Client: One glutamate on a strand of my target, the sulfur carrier protein ThiS from Alphaproteobacteria, pairs with lysines from both chains of my antibody Fv.

Target: MSATISVNGLQKAATATTVFDLLREESIDPGARFLAVAINGTVVPRSKWDGAQINPGDDIEIVSAAPGG

Starting Fv: VH: EVQLVQSGAEVKKPGESLKISCKGSGYTFTSYKIGWVRQMPGKGLEWMGYIIVGSGNPRYSEKFKVQVTISADKSISTAYLQWSSLKASDTAMYYCARYDYLPGPSSALAVWGQGTLVTVSS VL: DIVMTQTPLSLSVTPGQPASISCRSSQSVEEDDGFNYLHWYLQKPGQSPQLLIYEASNRFSGVPDRFSGSGSGTDFTLKISRVEAEDVGVYYCMQKFQAPTTFGQGTKVEIK

In silico complex, binder last:
């Protein structure tokens, strides 16, 4: 893999082309409530996830309001 | 205990180079982003940018992207902020801070270093 | 850039009395996901900033319950129900909705 992205601070191969594709790769239900995605510090509205492009070098945050363990 | 410890105060002259450091401990350094915040004397906080430590990729505020370089050395758990040629207007306190992934939609600057005072005068 | 405007810029409070700080953004920092990408920080004299409130209304770990945050969209408020001497310092709101991240200009809280 010659290119990577970051997901929640961790390096990942740049294989997904849209936010929706990335959510699928991460086994995250795109219909889940309280799910938010940001690219390079800017929030991506849910309505745009299927068209929002992911490029090599992007900083992606995927977060949920539900508290972790 | 999660800590960020910054390098000591600097007194420099215009035109000199400088690299200040921010050492993380008590956590997996490569799993977090480190941001940099400037505070000019008597003024508020200004976000400068951050580094994704795992990839080594920095991102900058437009204001600062040609002014400074943000980098990291994973082998010693240290992030850096550096200038190739300091100006008197670079006199400020500089903080590093770690982005924490809190319950909620994004990360927040939750763990802060103690600050590094940089004084640039002729 | 999203401009964050705080009012007042300075506040002098009798100990034990409430304090209220307003933060207004130049555009909404709330999205259709229901989250408000607005955080509050306190910088006590001589100290680094510390996170108080994240996502408009959630207290960070260790923050006393006399601190509360409210608001949505473009208008946010930080309240201290009873100001104590240890609460003096400069309070900042910050948005993380749209790059670049921006801070308000700060509200200095002093004991009268």
């Amino acid at each position: 893999m010659s290119a990577t992205i970051s997901v929640n601070g961790l390096q990942k191969a740049a294989t997904a082309t849209t936010v929706f594709d990335l959510l699928r790769e991460e086994s995250i239900d795109p219909g889940a409530r309280f799910l938010a995605v940001a690219i390079n510090g800017t929030v991506v509205p849910r309505s745009k996830w299927d068209g929002a492009q992911i490029n090599p070098g992007d900083d992606i945050e995927i977060v949920s309001a539900a508290p972790g363990g | 205990e999660v800590q960020l410890v910054q390098s000591g105060a600097e007194v420099k002259k215009p035109g000199e180079s400088l690299k200040i450091s921010c050492k993380g401990s008590g956590y997996t350094f490569t799993s977090y982003k480190i941001g940099w915040v400037r505070q000019m004397p008597g003024k508020g906080l200004e976000w400068m940018g951050y580094i994704i430590v795992g990839s080594g990729n920095p991102r900058y505020s437009e204001k600062f992207k040609v002014q400074v370089t943000i980098s990291a050395d994973k082998s010693i758990s240290t992030a850096y902020l550096q200038w190739s040629s300091l100006k008197a207007s670079d006199t400020a306190m500089y903080y590093c801070a770690r982005y924490d992934y809190l319950p909620g939609p994004s990360s927040a600057l939750a763990v802060w270093g103690q600050g590094t005072l940089v004084t640039v005068s002729s | 850039d999203i401009v964050m405007t705080q009012t007042p810029l300075s506040l002098s409070v009798t100990p034990g009395q409430p304090a209220s700080i307003s933060c207004r953004s130049s555009q909404s920092v709330e999205e259709d996901d229901g989250f408000n990408y607005l955080h509050w920080y306190l910088q006590k004299p001589g100290q680094s900033p510390q996170l108080l409130i994240y996502e408009a209304s959630n207290r960070f770990s260790g923050v006393p319950d006399r601190f509360s945050g409210s608001g949505s969209g473009t208008d946010f408020t930080l309240k201290i129900s009873r100001v104590e001497a240890e609460d003096v310092g400069v309070y900042y709101c910050m948005q993380k909705f749209q790059a670049p991240t921006t801070f308000g200009q700060g509200t200095k809280v002093e004991i009268k």

Consultant: That is Glu61, between heavy Lys33 and light Lys96. All structures and binding effects here are predictions, not experimental findings. Binder residues are marked heavy or light, and the rest are the target's. Numbering runs sequentially along each chain.

Client: Light Glu31 rests against the target's Val43. Is binding preserved, improved or reduced by light Glu31→Asn?

Consultant: Greatly improved, in the prediction, so this becomes the baseline. The asparagine keeps Val43, while light Asp32 gains Pro45 and the Arg46 backbone, and heavy Tyr101 gains Val63. Hydrogen bonds to Gly9 and Gly57 are lost. The shorter side chain may let its loop settle closer.

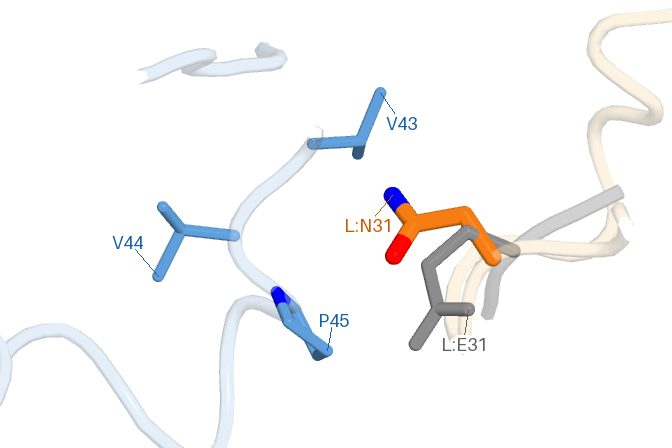
Light Glu31→Asn near Val43 and Pro45, with the old side chain gray, the new one orange and target residues blue. In every panel, a dashed line is a polar contact in that particular model; the text counts only contacts that most of the models share.

Client: Heavy Arg59 hydrogen-bonds to Asn40, and light Tyr37 lies against Val43. Does heavy Arg59→Asn + light Tyr37→Ile make a better binder?

Consultant: No, a far poorer one is predicted. Both replacements only graze those partners, and light Asn31 loses Val43. Both probably lack the reach, though their effects cannot be separated.

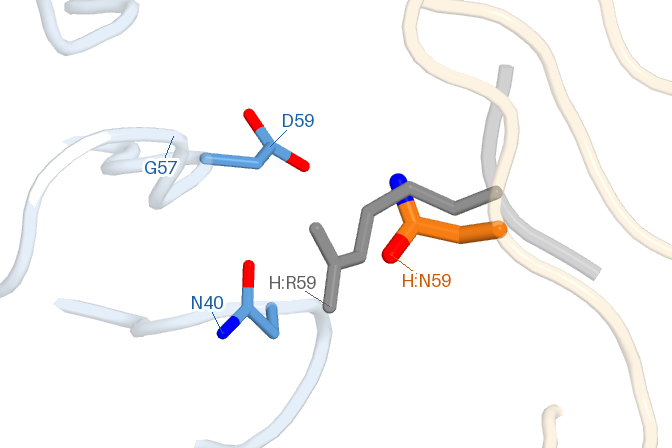
Heavy Arg59→Asn beside Asn40, Gly57 and Asp59.

Client: Light Asp33 only brushes Leu35 and Ala36. Should I prioritize light Asp33→Lys?

Consultant: No, predicted binding falls sharply. No reliable bound structure emerges, so contacts cannot explain it. One possibility is repulsion between the lysine and nearby Arg46.

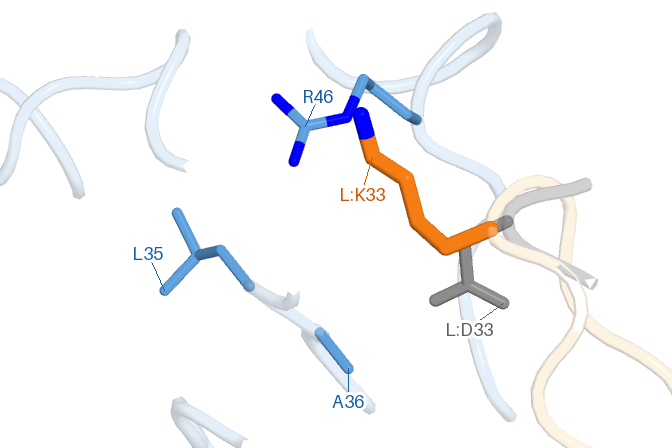
Light Asp33→Lys laid onto the earlier pose, near Leu35, Ala36 and Arg46.

Client: Heavy Ile52 touches Ser6 and Asp59, and heavy Pro105 in CDR-H3 touches Ala65. How does binding respond to heavy Ile52→Val + heavy Pro105→Leu?

Consultant: It is predicted to improve, and both mutations join the baseline. The valine meets Gly9 and Asp59, while the leucine spreads across Phe34, Ala36, Ser64 and Ala65. Covering that largely nonpolar patch plausibly helps, but neither mutation is isolated.

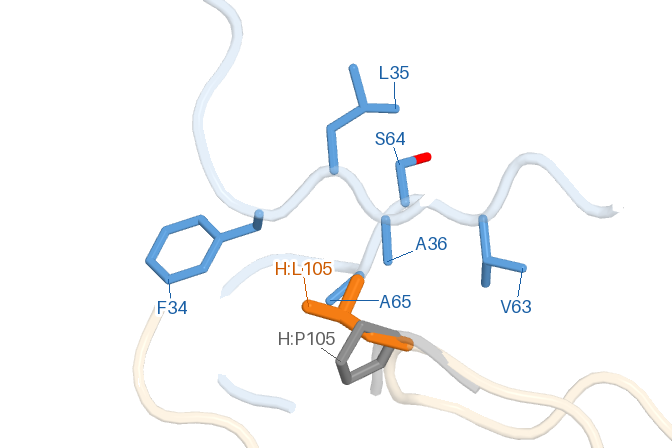
Heavy Pro105→Leu among Phe34, Ala36, Ser64 and Ala65.

Client: Heavy Tyr50 hydrogen-bonds to Asp59. Light Asp32 touches Pro45 and bonds to the backbone of Arg46 and Ser47. Does heavy Tyr50→Trp + light Asp32→Asn beat the baseline?

Consultant: No, its modelled binding is much weaker. The tryptophan shifts to Asn40 and Gly41, and the asparagine scarcely reaches the aspartate's partners. Losing hydrogen bonds at both sites is the likely cost.

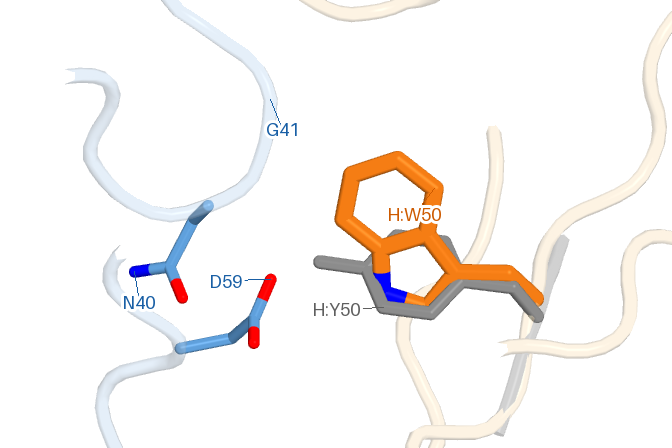
Heavy Tyr50→Trp near Asn40, Gly41 and Asp59.

Client: Light Tyr37 contacts Val43, and light Ala99 contacts Gly41 and Thr42. Does light Tyr37→Phe + light Ala99→Ser deserve priority?

Consultant: Not particularly; expected binding is about unchanged, so the baseline stays. Phenylalanine keeps Val43, and serine bonds through its backbone to Gly41 and Thr42. The tyrosine's hydroxyl appears dispensable.

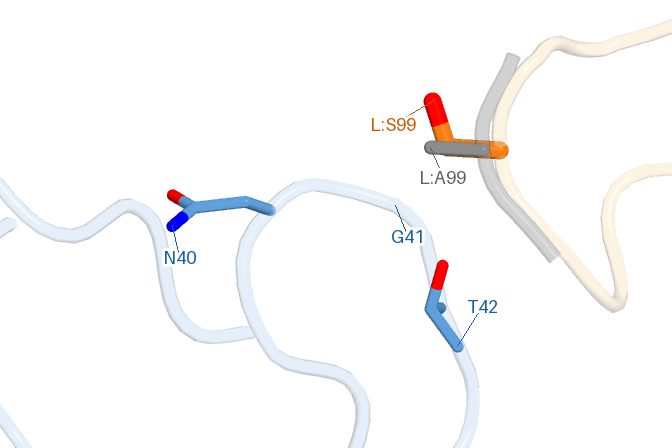
Light Ala99→Ser beside Asn40, Gly41 and Thr42.

Client: Heavy Ser55 touches Gln11, and heavy Leu105 covers the Phe34 patch. What happens to binding with heavy Ser55→Tyr + heavy Leu105→Trp?

Consultant: It drops steeply in the model. The tyrosine adds contacts with Thr4, Ile5 and Gly57, but the tryptophan retains only Ala65. Its large ring may not fit where leucine does.

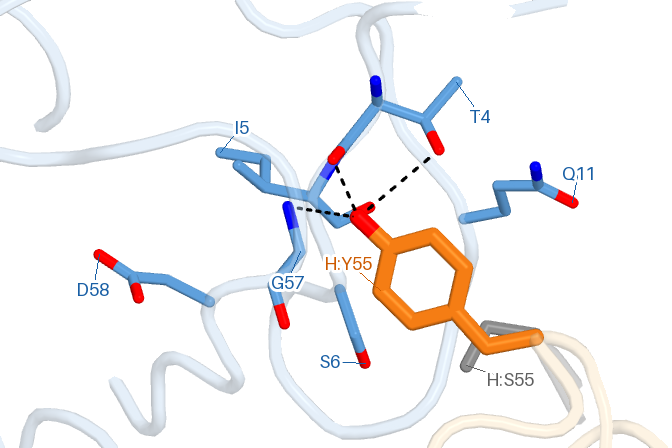
Heavy Ser55→Tyr near Thr4, Ile5, Gln11 and Gly57.

Client: Light Tyr37 leans on Val43, while light Asn58 has no lasting target contact. Is light Tyr37→Val + light Asn58→Ser a better binder?

Consultant: No, it is predicted to be poorer. The serine also stays off the target, the valine hardly reaches Val43, and light Asn31 loses that contact. The missing aromatic ring is the likelier cause.

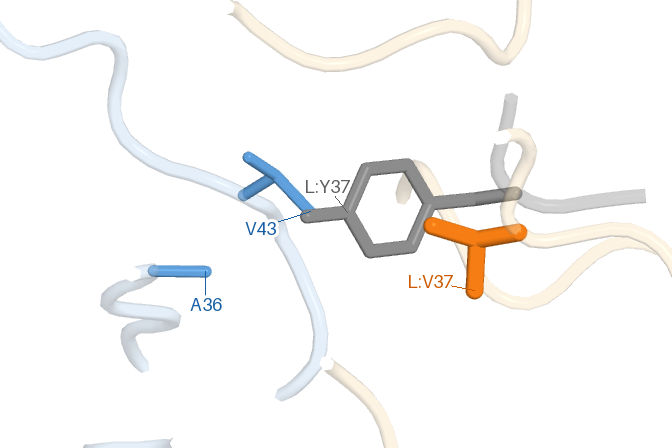
Light Tyr37→Val beside Ala36 and Val43.

Client: Light Gln98 skims Gly41 and Thr42, which light Ala99 holds. Should light Gln98→Leu + light Ala99→Ser go high on my list?

Consultant: There is no special reason; computed binding stays level. The leucine settles against Thr42 and the serine keeps the alanine's contacts, so the extra packing seems to add little.

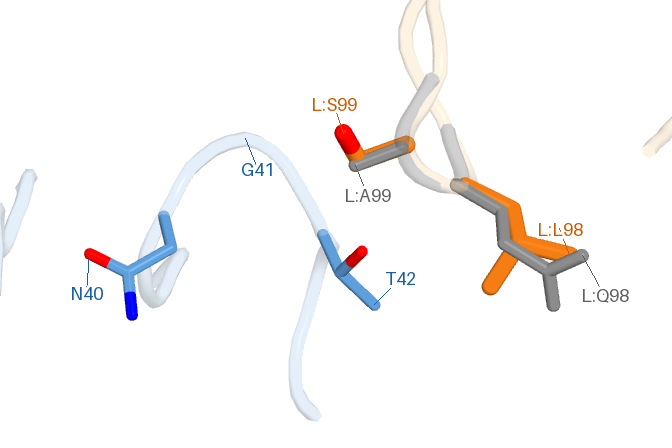
Light Gln98→Leu + light Ala99→Ser near Gly41 and Thr42.

Client: Light Asn31 and light Tyr37 both touch Val43. Does binding hold, rise or fall with light Asn31→Asp + light Tyr37→Phe?

Consultant: It is predicted to hold, and the baseline stays. The ring keeps Val43, while the aspartate only grazes it. Since an acid is tolerated here, the original glutamate's drawback may be length more than charge.

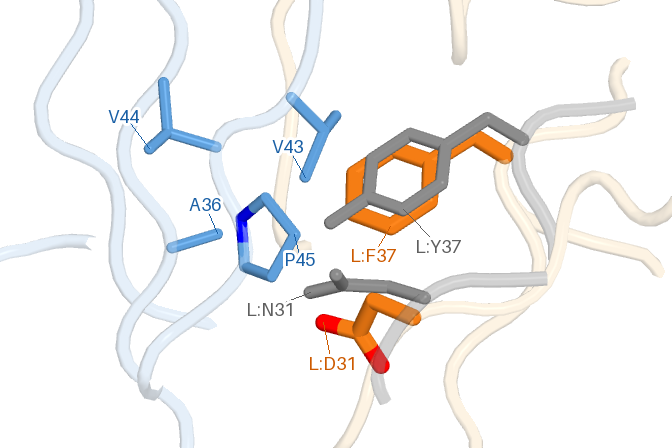
Light Asn31→Asp + light Tyr37→Phe around Ala36, Val43 and Pro45.

Client: Heavy Val52 meets Gly9 and Asp59. Heavy Tyr101 lies against Asn8, Glu61 and Val63, hydrogen-bonding to Glu61. Is heavy Val52→Lys + heavy Tyr101→Asn better than the baseline?

Consultant: No, it is predicted to be far worse. The lysine forms salt bridges with Asp59 and Glu61, but the asparagine leaves the interface, and heavy Lys33 loses Asp59. The new charge may merely compete with the existing lysine while the ring's packing disappears.

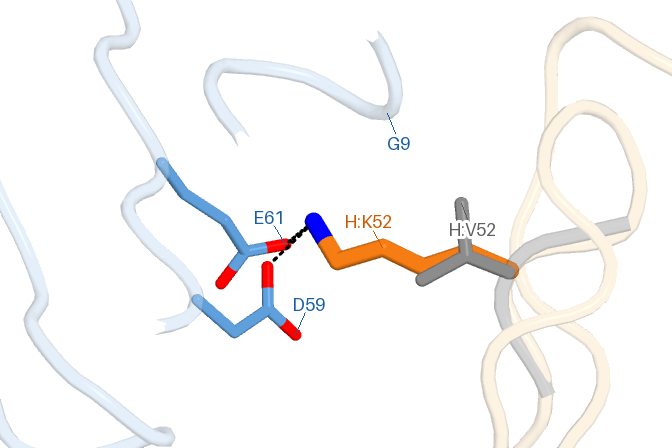
Heavy Val52→Lys near Gly9, Asp59 and Glu61, with the old binder laid onto the new pose.

Client: Light Asp32 holds Pro45 and the backbone of Arg46 and Ser47. Should I prioritize light Asp32→Ile?

Consultant: No, expected binding falls. Isoleucine just brushes Arg46. Its side chain cannot accept hydrogen bonds from this helical backbone, which probably explains the loss.

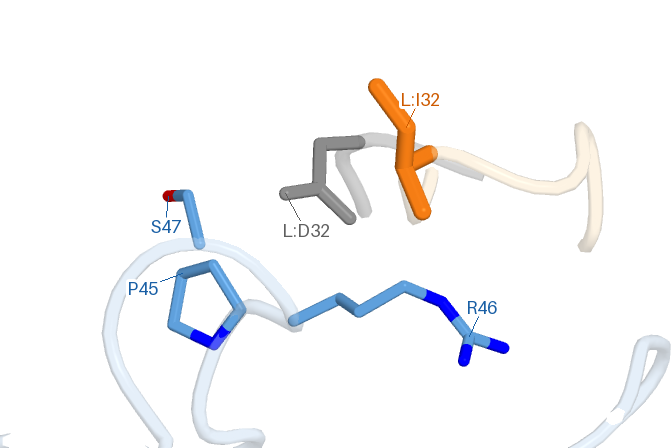
Light Asp32→Ile beside Pro45, Arg46 and Ser47.

Client: Heavy Leu105 covers Phe34, Ala36, Ser64 and Ala65. Is binding preserved, improved or reduced by heavy Leu105→Asp?

Consultant: Reduced, the model says. Aspartate gives up the patch and only skims Val63. A short, charged group seems poorly suited to this mostly nonpolar surface.

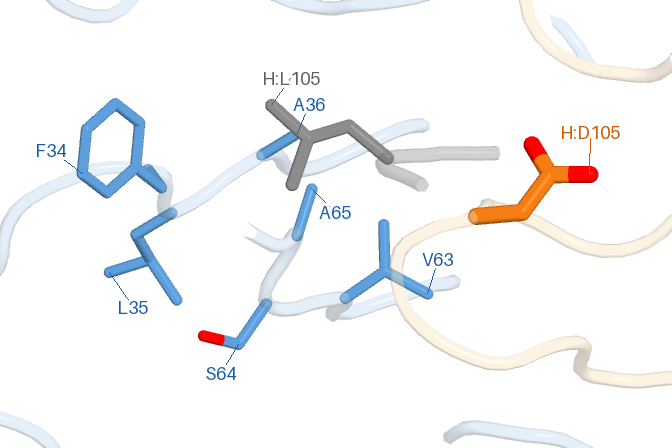
Heavy Leu105→Asp among Phe34, Ala36, Val63 and Ala65.

Client: Heavy Tyr50 both presses against Asp59 and hydrogen-bonds to it. Does heavy Tyr50→Ala give a better binder?

Consultant: No, a poorer one is expected. Alanine makes no stable target contact, presumably because it has neither the ring's reach nor its hydroxyl.

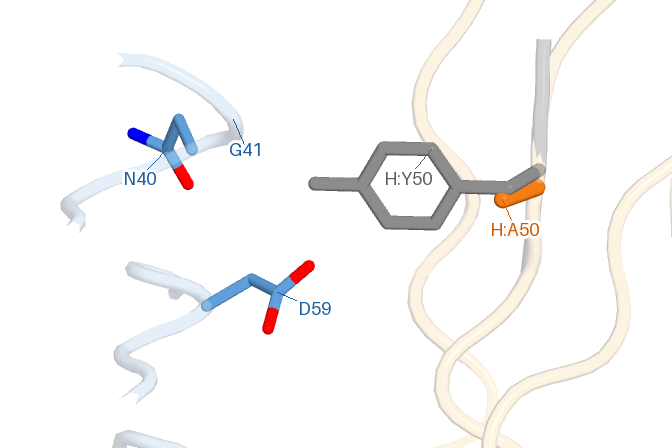
Heavy Tyr50→Ala near Asn40, Gly41 and Asp59.

Client: Heavy Ser55 touches Gln11. Is heavy Ser55→Tyr worth prioritizing alone?

Consultant: Not especially; predicted binding is about the same, despite added contacts with Thr4, Ile5, Ser6 and Gly57. That points to heavy Leu105→Trp as the main liability in the earlier pairing.

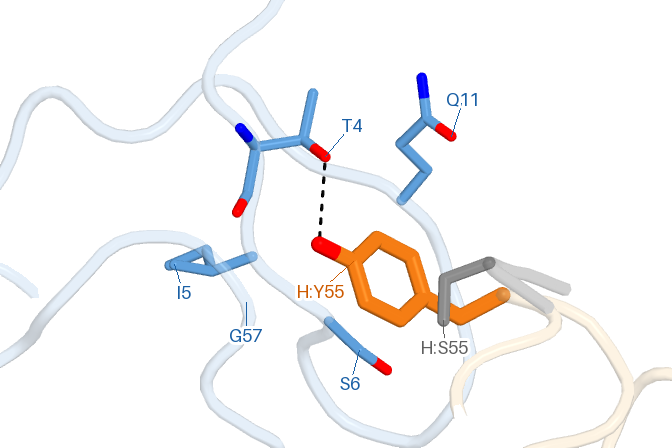
Heavy Ser55→Tyr beside Thr4, Ile5, Ser6, Gln11 and Gly57.

Client: Light Gln98 has only glancing contact with Gly41 and Thr42. How does binding fare after light Gln98→Lys?

Consultant: It is preserved in the model. Lysine is just as loosely engaged, suggesting that this side chain matters little.

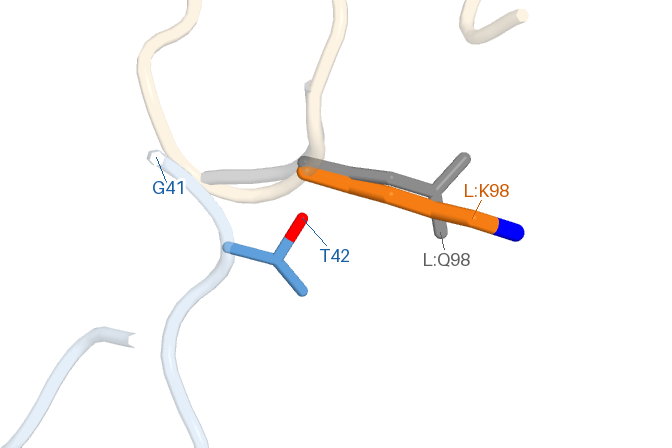
Light Gln98→Lys next to Gly41 and Thr42.

Client: Heavy Tyr101 contacts Asn8, Glu61 and Val63, and light Asp32 contacts Pro45 through Ser47. Does heavy Tyr101→Thr + light Asp32→Tyr outperform the baseline?

Consultant: No, this variant is predicted to bind far worse. Its placement is too uncertain to read contacts from. Losing the ring at one site and the carboxylate at the other could both contribute.

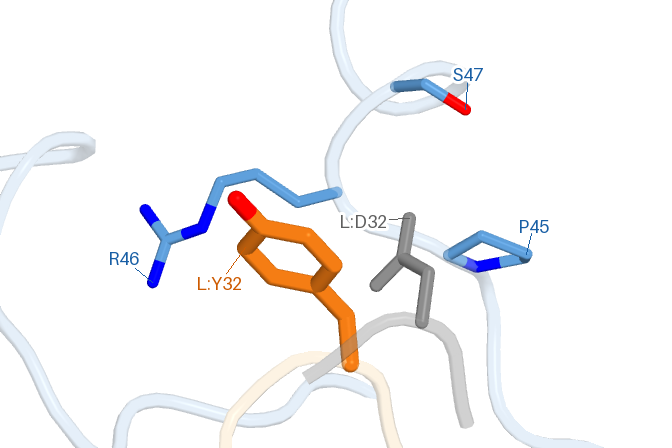
Light Asp32→Tyr near Pro45, Arg46 and Ser47.

Client: Light Asp32 bonds to that helical backbone, and light Asn58 has no steady partner. Should I favor light Asp32→Asn + light Asn58→Ile?

Consultant: No, computed binding falls. The isoleucine stays off the target, and the asparagine only grazes Pro45, Arg46 and Ser47. Asparagine is close to aspartate in size, so the negative charge probably matters.

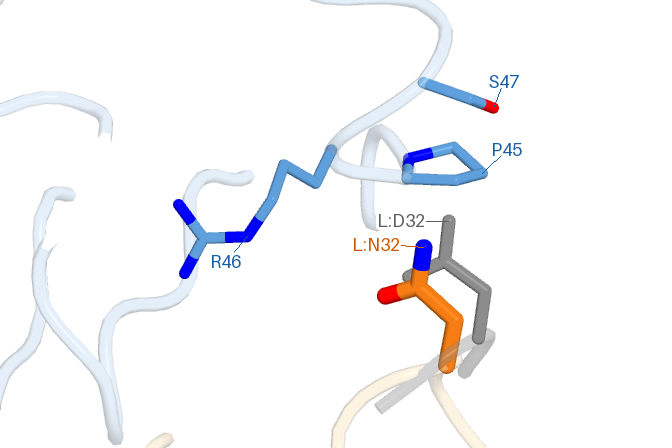
Light Asp32→Asn beside Pro45, Arg46 and Ser47.

Client: Which variant is best overall?

Consultant: The one carrying light Glu31→Asn + heavy Ile52→Val + heavy Pro105→Leu. It is predicted to bind far better than the start, with moderate confidence in the interface.

Its sequence: VH: EVQLVQSGAEVKKPGESLKISCKGSGYTFTSYKIGWVRQMPGKGLEWMGYIVVGSGNPRYSEKFKVQVTISADKSISTAYLQWSSLKASDTAMYYCARYDYLPGLSSALAVWGQGTLVTVSS VL: DIVMTQTPLSLSVTPGQPASISCRSSQSVENDDGFNYLHWYLQKPGQSPQLLIYEASNRFSGVPDRFSGSGSGTDFTLKISRVEAEDVGVYYCMQKFQAPTTFGQGTKVEIK

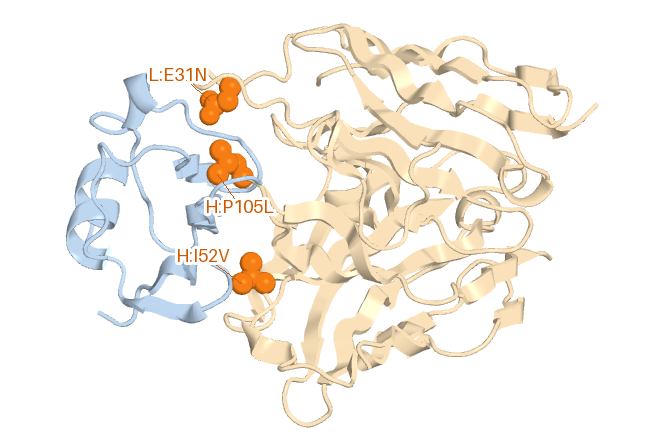
The final complex, with the target pale blue, the binder pale orange and side chains that differ from the start as orange spheres.

Client: What does this target want from a binder?

Consultant: The predictions favor positive charges and hydroxyls around Asp59 and Glu61, supplied by heavy Lys33, light Lys96, heavy Tyr50 and heavy Tyr101, with heavy Arg59 reaching Asn40. The lysines are never varied, and heavy Tyr101 and heavy Arg59 change only alongside other mutations, so their individual worth is less certain.

At Val43 they favor an aromatic ring at light 37 and a short polar residue at light 31, while the backbones of light Phe97 and light Ala99 bond along the same target loop. Near Arg46 they favor aspartates at light 32 and 33. The Phe34 patch suits leucine at heavy 105, adopted together with valine at heavy 52.

They argue against aspartate or tryptophan at heavy 105, lysine at light 33, replacing light Asp32, and trading the interface tyrosines for small side chains. Heavy 55 and light 98 tolerate the changes tried, but extra contacts there bring no predicted gain.